The target is human group IID secretory phospholipase A2, an enzyme that hydrolyzes phospholipids. The site spans helices and loops and combines exposed aliphatic and aromatic side chains with several basic ones. The binder is a 123-residue nanobody, and each chain is numbered sequentially, not by an antibody scheme.

Target sequence: GILNLNKMVKQVTGKMPILSYWPYGCHCGLGGRGQPKDATDWCCQTHDCCYDHLKTQGCSIYKDYYRYNFSQGNIHCSDKGSWCEQQLCACDKEVAFCLKRNLDTYQKRLRFYWRPHCRGQTPGC

Starting nanobody: DVQLVESGGGLVQPGGSLRLSCAASGRTSSIIFMGWFRQAPGKEREFIGAIVLIDGKTYYALSEKGRFTISRDNSKNTLYLQMNSLRPEDTAVYYCAAIAFDLLEGGRRKDYWGQGTLVTVSS

All structures and outcomes here are computed predictions, untested by experiment. Each trial modifies the reference, meaning the best design so far.

## Trial 1: I32K

Binder Ile32, in CDR1, rests against target Ile18 and Trp22. I32K does essentially nothing to predicted binding, and the reference stands. Lys32 finds no steady partner, while CDR3 gains contacts with target Trp22, Gly29 and Tyr62, which may compensate.

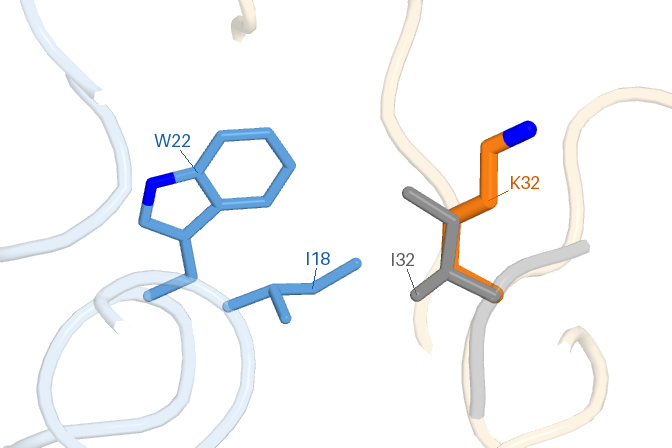
I32K beside target Ile18 and Trp22, with the old side chain gray, the new one orange and target residues blue. These views use one predicted model apiece and draw its polar contacts as dashes; a bond that most other predictions lack is treated as absent in the text.

## Trial 2: R109E

In CDR3, Arg109 hydrogen-bonds to the target's Trp22 backbone and touches its Pro23 and like-charged Arg115. In terms of predicted binding, R109E is a large step backward and is discarded. The variant cannot be placed reliably. Arginine's reach and hydrogen bonding probably outweigh any charge repulsion.

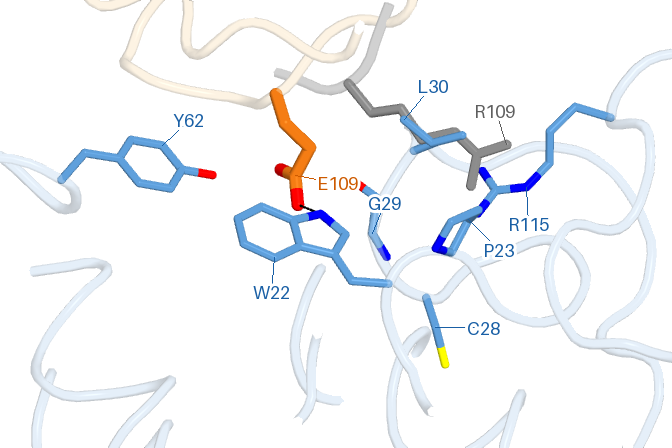
R109E with target residues including Trp22, Pro23 and Arg115.

## Trial 3: A50M, L103E, E105W

Ala50 in CDR2 touches target Phe112, whereas CDR3's Leu103 and Glu105 lack steady partners. With A50M, L103E and E105W, binding is likely to be better, and this variant becomes the reference. Met50 still meets target Phe112, Glu103 lies against target Ile2 and Tyr62, and Trp105 forms a backbone hydrogen bond with target Asn6. Broader CDR3 engagement may explain the gain, although no single change can be credited.

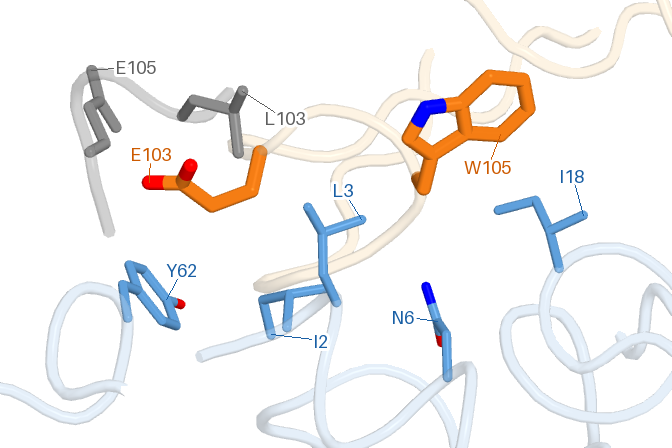
E105W and L103E near target Ile2, Asn6 and Tyr62, with the old binder superposed on the new pose.

## Trial 4: W105E

W105E restores glutamate at the CDR3 position bonded to target Asn6. The variant is predicted to bind far less tightly than the reference and is dropped. No dependable binding mode emerges. Because the starting design accommodates Glu105, the difficulty may be accumulated negative charge alongside binder Asp102 and the newer Glu103, together with the lost ring.

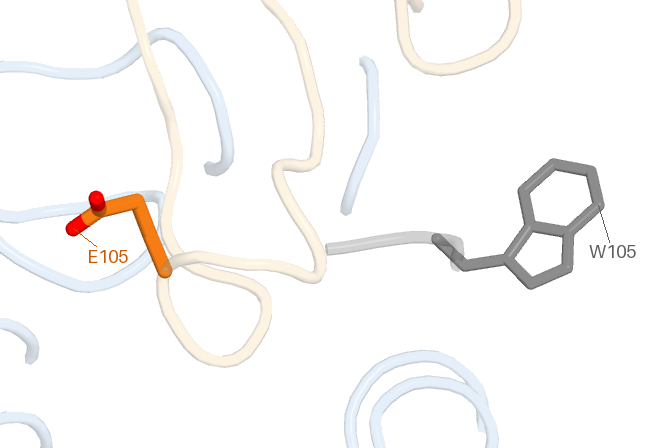
W105E, with the old binder superposed on the new pose.

## Trial 5: Y59D

Tyr59 in CDR2 leans on target Arg111 and Phe112. If Y59D is introduced, the expected verdict for binding is no change, so tyrosine stays. Asp59 forms salt bridges with target Lys108 and Arg111, which perhaps only offset the lost aromatic packing.

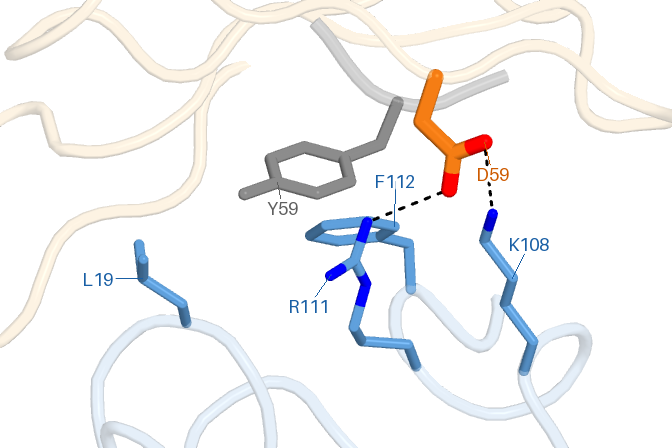
Y59D with target Leu19, Lys108, Arg111 and Phe112.

## Trial 6: D55G

Asp55 in CDR2 has no lasting contact with the target. D55G improves predicted binding and is carried forward. Gly55 makes no steady contact either, so the contacts do not explain the gain.

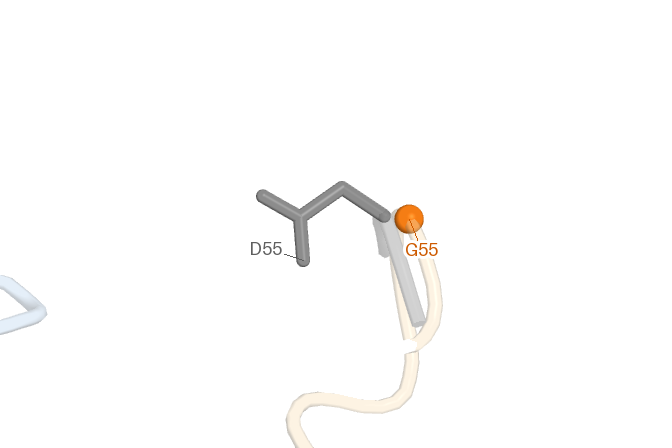
D55G in the binder.

## Trial 7: W105S

Binder Trp105 now touches target Ile18 besides bonding to Asn6. For modelled binding, W105S is a major setback and is not retained. Ser105 disengages, binder Glu103 leaves target Ile2 and Tyr62, and binder Gly107 loses its backbone bond with target Leu30. The indole ring plausibly holds this whole stretch of CDR3 in position.

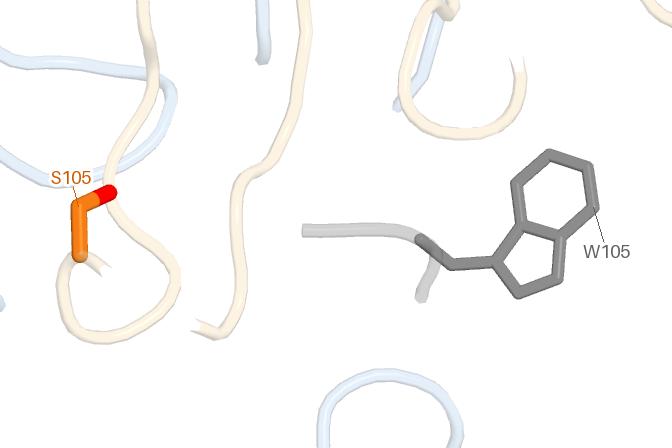
W105S, with the old binder superposed on the new pose.

## Trial 8: F101D, W105Y, G106L

Within CDR3, Phe101 contacts target Ile18 and Trp22, Trp105 engages target Asn6 and Ile18, and Gly106 grazes target Ile2, Ile18 and Trp22. If F101D, W105Y and G106L are made, binding is likely to be much poorer, and the reference is kept. The complex has no credible arrangement. Charge against a hydrophobic surface or crowding could contribute, but the effects cannot be separated.

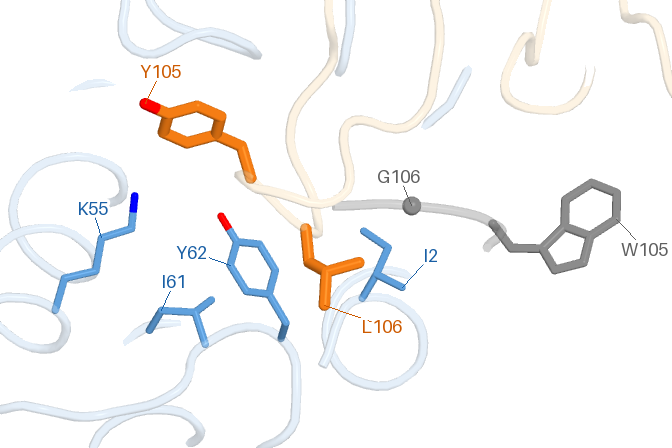
W105Y and G106L near target Ile2, Lys55, Ile61 and Tyr62, with the old binder superposed on the new pose.

## Trial 9: M50A, E103F, W105R

M50A, E103F and W105R replace the binder residues that meet, respectively, target Phe112, Ile2 with Tyr62, and Asn6 with Ile18. This variant is computed to bind less tightly and is set aside. Ala50 still reaches target Phe112 and Phe103 keeps target Ile2, but Arg105 has no stable partner. Binder Gly107 and Arg109 also lose hydrogen bonds to the target backbone. Removing tryptophan is a plausible cause, though not isolated here.

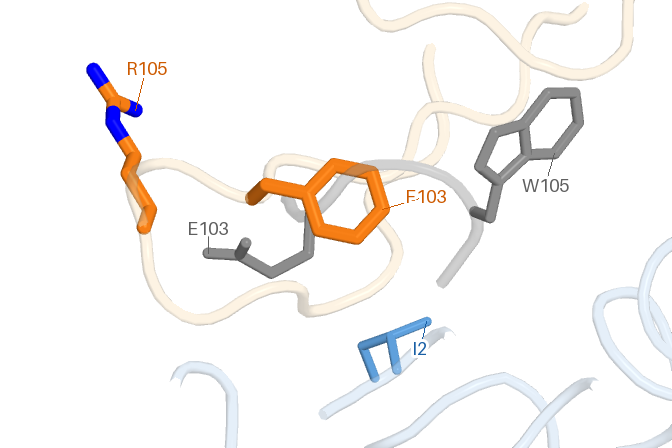
W105R and E103F near target Ile2, with the old binder superposed on the new pose.

## Trial 10: G106W

Binder Gly106 only brushes target Ile2, Ile18 and Trp22. With G106W, the predicted verdict for binding is severe impairment, and glycine remains. Trp106 spreads across target Ile2, Trp22, Leu30, Tyr51, Ile61 and Tyr62, yet binder Trp105 loses its bond to target Asn6 and binder Glu103 leaves target Ile2. The added bulk seems to displace its neighbors.

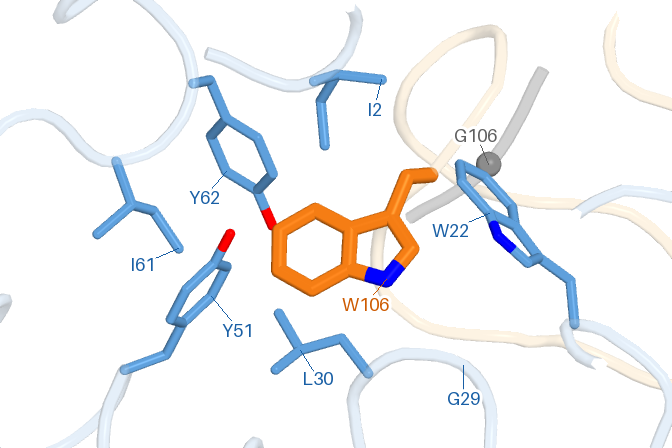
G106W among target residues including Ile2, Trp22, Leu30 and Tyr62.

## Trial 11: V52S

Val52 in CDR2 sits against target Leu19. V52S improves computed binding and joins the reference. Ser52 only skims that leucine, while binder Phe101 gains contact with target Pro23. A smaller side chain may let the adjacent loops settle more closely.

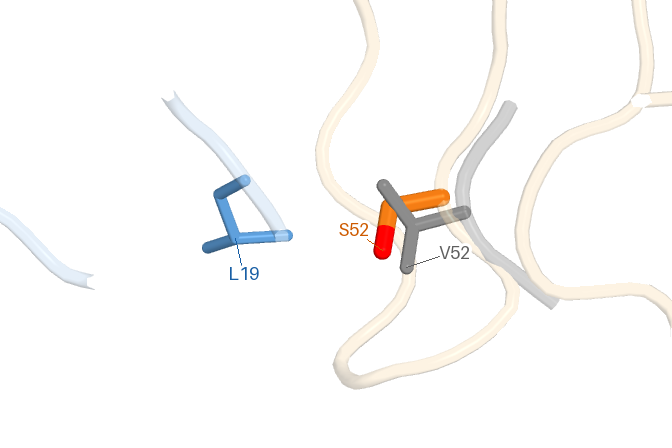
V52S beside target Leu19.

## Trial 12: G106M

G106M puts a flexible side chain where the CDR3 glycine lightly meets target Ile2, Ile18 and Trp22. In predicted binding, this is a large step backward, and the reference holds. Met106 contacts target Ile2, Leu5, Trp22, Gly29 and Leu30, but binder Trp105 again loses target Asn6 and binder Glu103 loses target Ile2. Even flexible bulk appears to disturb the loop.

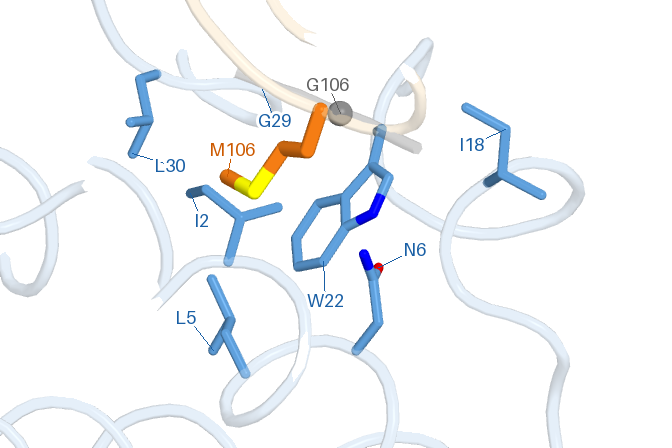
G106M among target residues including Ile2, Leu5, Trp22 and Leu30.

## Trial 13: I32F, F33V, F101Q

Binder Ile32 touches target Ile18, its CDR1 neighbor Phe33 covers target Leu19, Pro23 and Phe112, and binder Phe101 meets target Ile18, Trp22 and Pro23. If I32F, F33V and F101Q are made, binding is expected to be far poorer, so none is kept. No trustworthy pose results. Stripping aromatic cover from this hydrophobic patch may be responsible, though individual contributions are unknown.

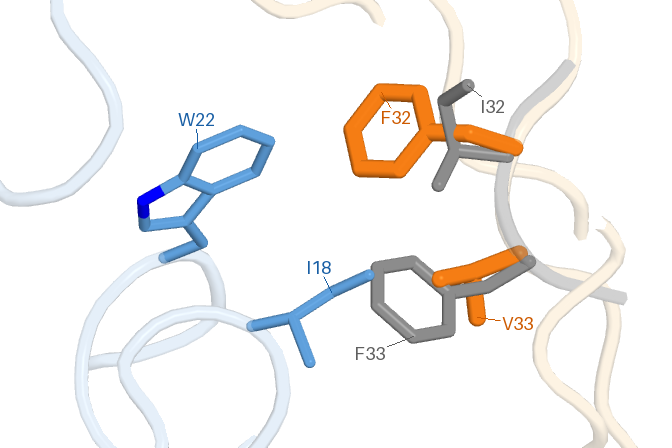
F33V and I32F near target Ile18 and Trp22, with the old binder superposed on the new pose.

## Trial 14: E103F

Glu103 in CDR3 lies along target Ile2 and Tyr62. The E103F variant is predicted to bind about as tightly as the reference, which is retained. Phe103 contacts only the tyrosine, suggesting that negative charge is not essential here.

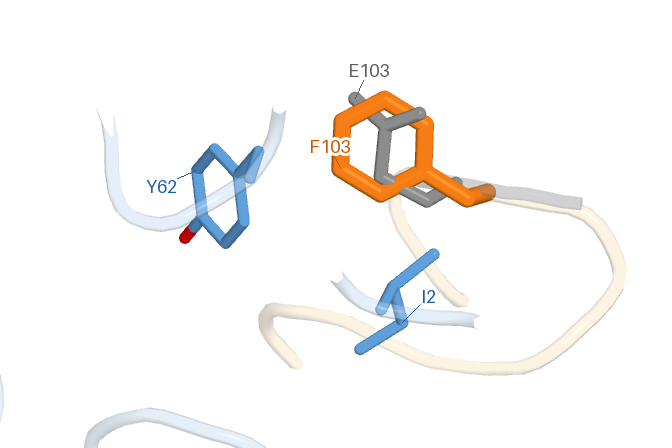
E103F beside target Ile2 and Tyr62.

## Trial 15: G106I, R108Y, R109Y

In CDR3, Gly106 skims target Ile2, Ile18 and Trp22, Arg108 touches target Leu30, and Arg109 bonds to the target backbone at Pro23 and Tyr113. If G106I, R108Y and R109Y are introduced, the computed verdict is strong impairment of binding, and the variant is rejected. Its placement is uncertain. Crowding at position 106 and loss of Arg109 both fit earlier trials, but neither is isolated.

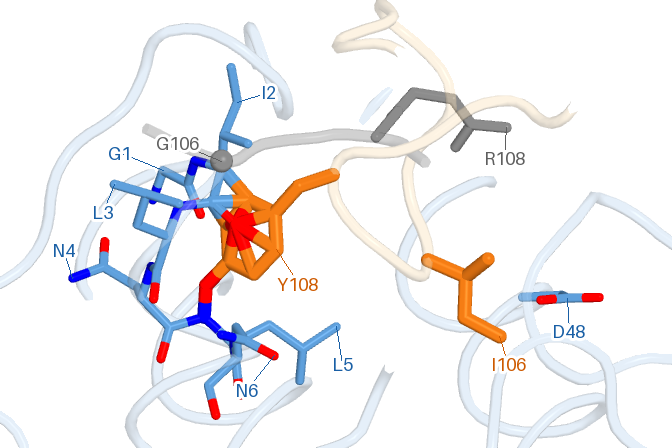
R108Y and G106I near the target's N-terminal residues and Asp48, with the old binder superposed on the new pose.

## Trial 16: I32K, M50A, E103L

Binder Ile32 meets target Ile18, Met50 meets target Phe112, and Glu103 meets target Ile2 and Tyr62. Together, I32K, M50A and E103L reduce predicted binding and are not adopted. Ala50 and Leu103 keep those partners, but Lys32 disengages, binder Phe101 leaves target Pro23, and binder Trp105 loses a backbone bond with target Trp22. Since I32K alone is neutral in the starting design, small losses may be accumulating.

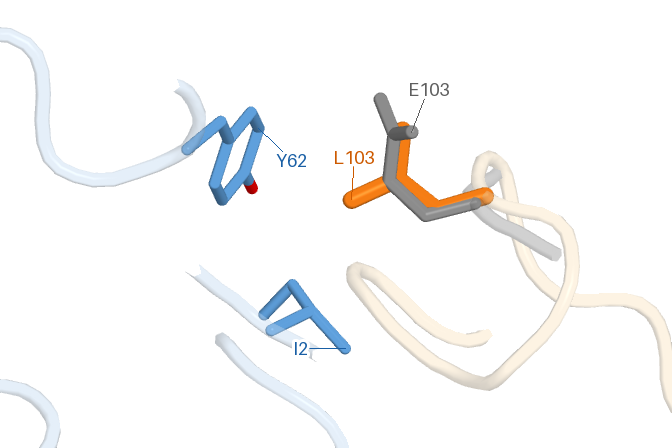
E103L beside target Ile2 and Tyr62.

## Final design

The best design carries A50M, V52S, D55G, L103E and E105W. It is predicted to bind far better than the start, with moderate confidence in the modelled interface.

Final sequence: DVQLVESGGGLVQPGGSLRLSCAASGRTSSIIFMGWFRQAPGKEREFIGMISLIGGKTYYALSEKGRFTISRDNSKNTLYLQMNSLRPEDTAVYYCAAIAFDELWGGRRKDYWGQGTLVTVSS

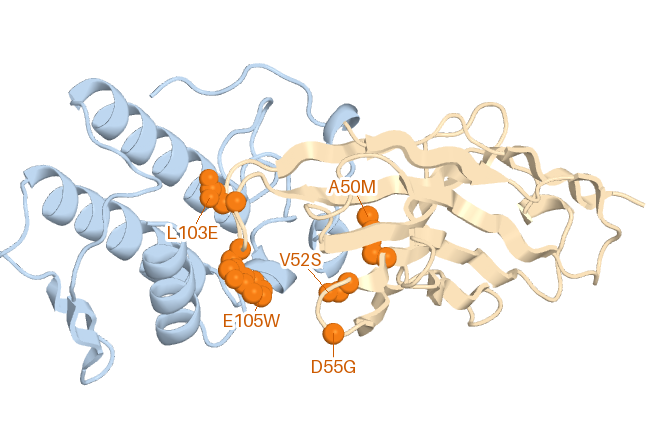
The final complex, with the target pale blue, the binder pale orange and side chains that differ from the start as orange spheres.

## What the target favors

The predictions favor aromatic residues at binder positions 33 and 101 over the target's hydrophobic Ile18, Leu19, Trp22 and Pro23, although neither position is tested alone. Binder Phe47, Met50 and Tyr59 surround target Phe112. In CDR3, the clearest preferences are tryptophan at 105, glycine at 106 and arginine at 109, which appear to sustain backbone hydrogen bonds across the interface.

In CDR2, the small residues Ser52 and Gly55 are favored, while binder positions 32, 59 and 103 each tolerate the single change tried. The predictions argue against replacing Trp105, reversing the charge at 109 or adding bulk at 106, even when that bulk creates new contacts.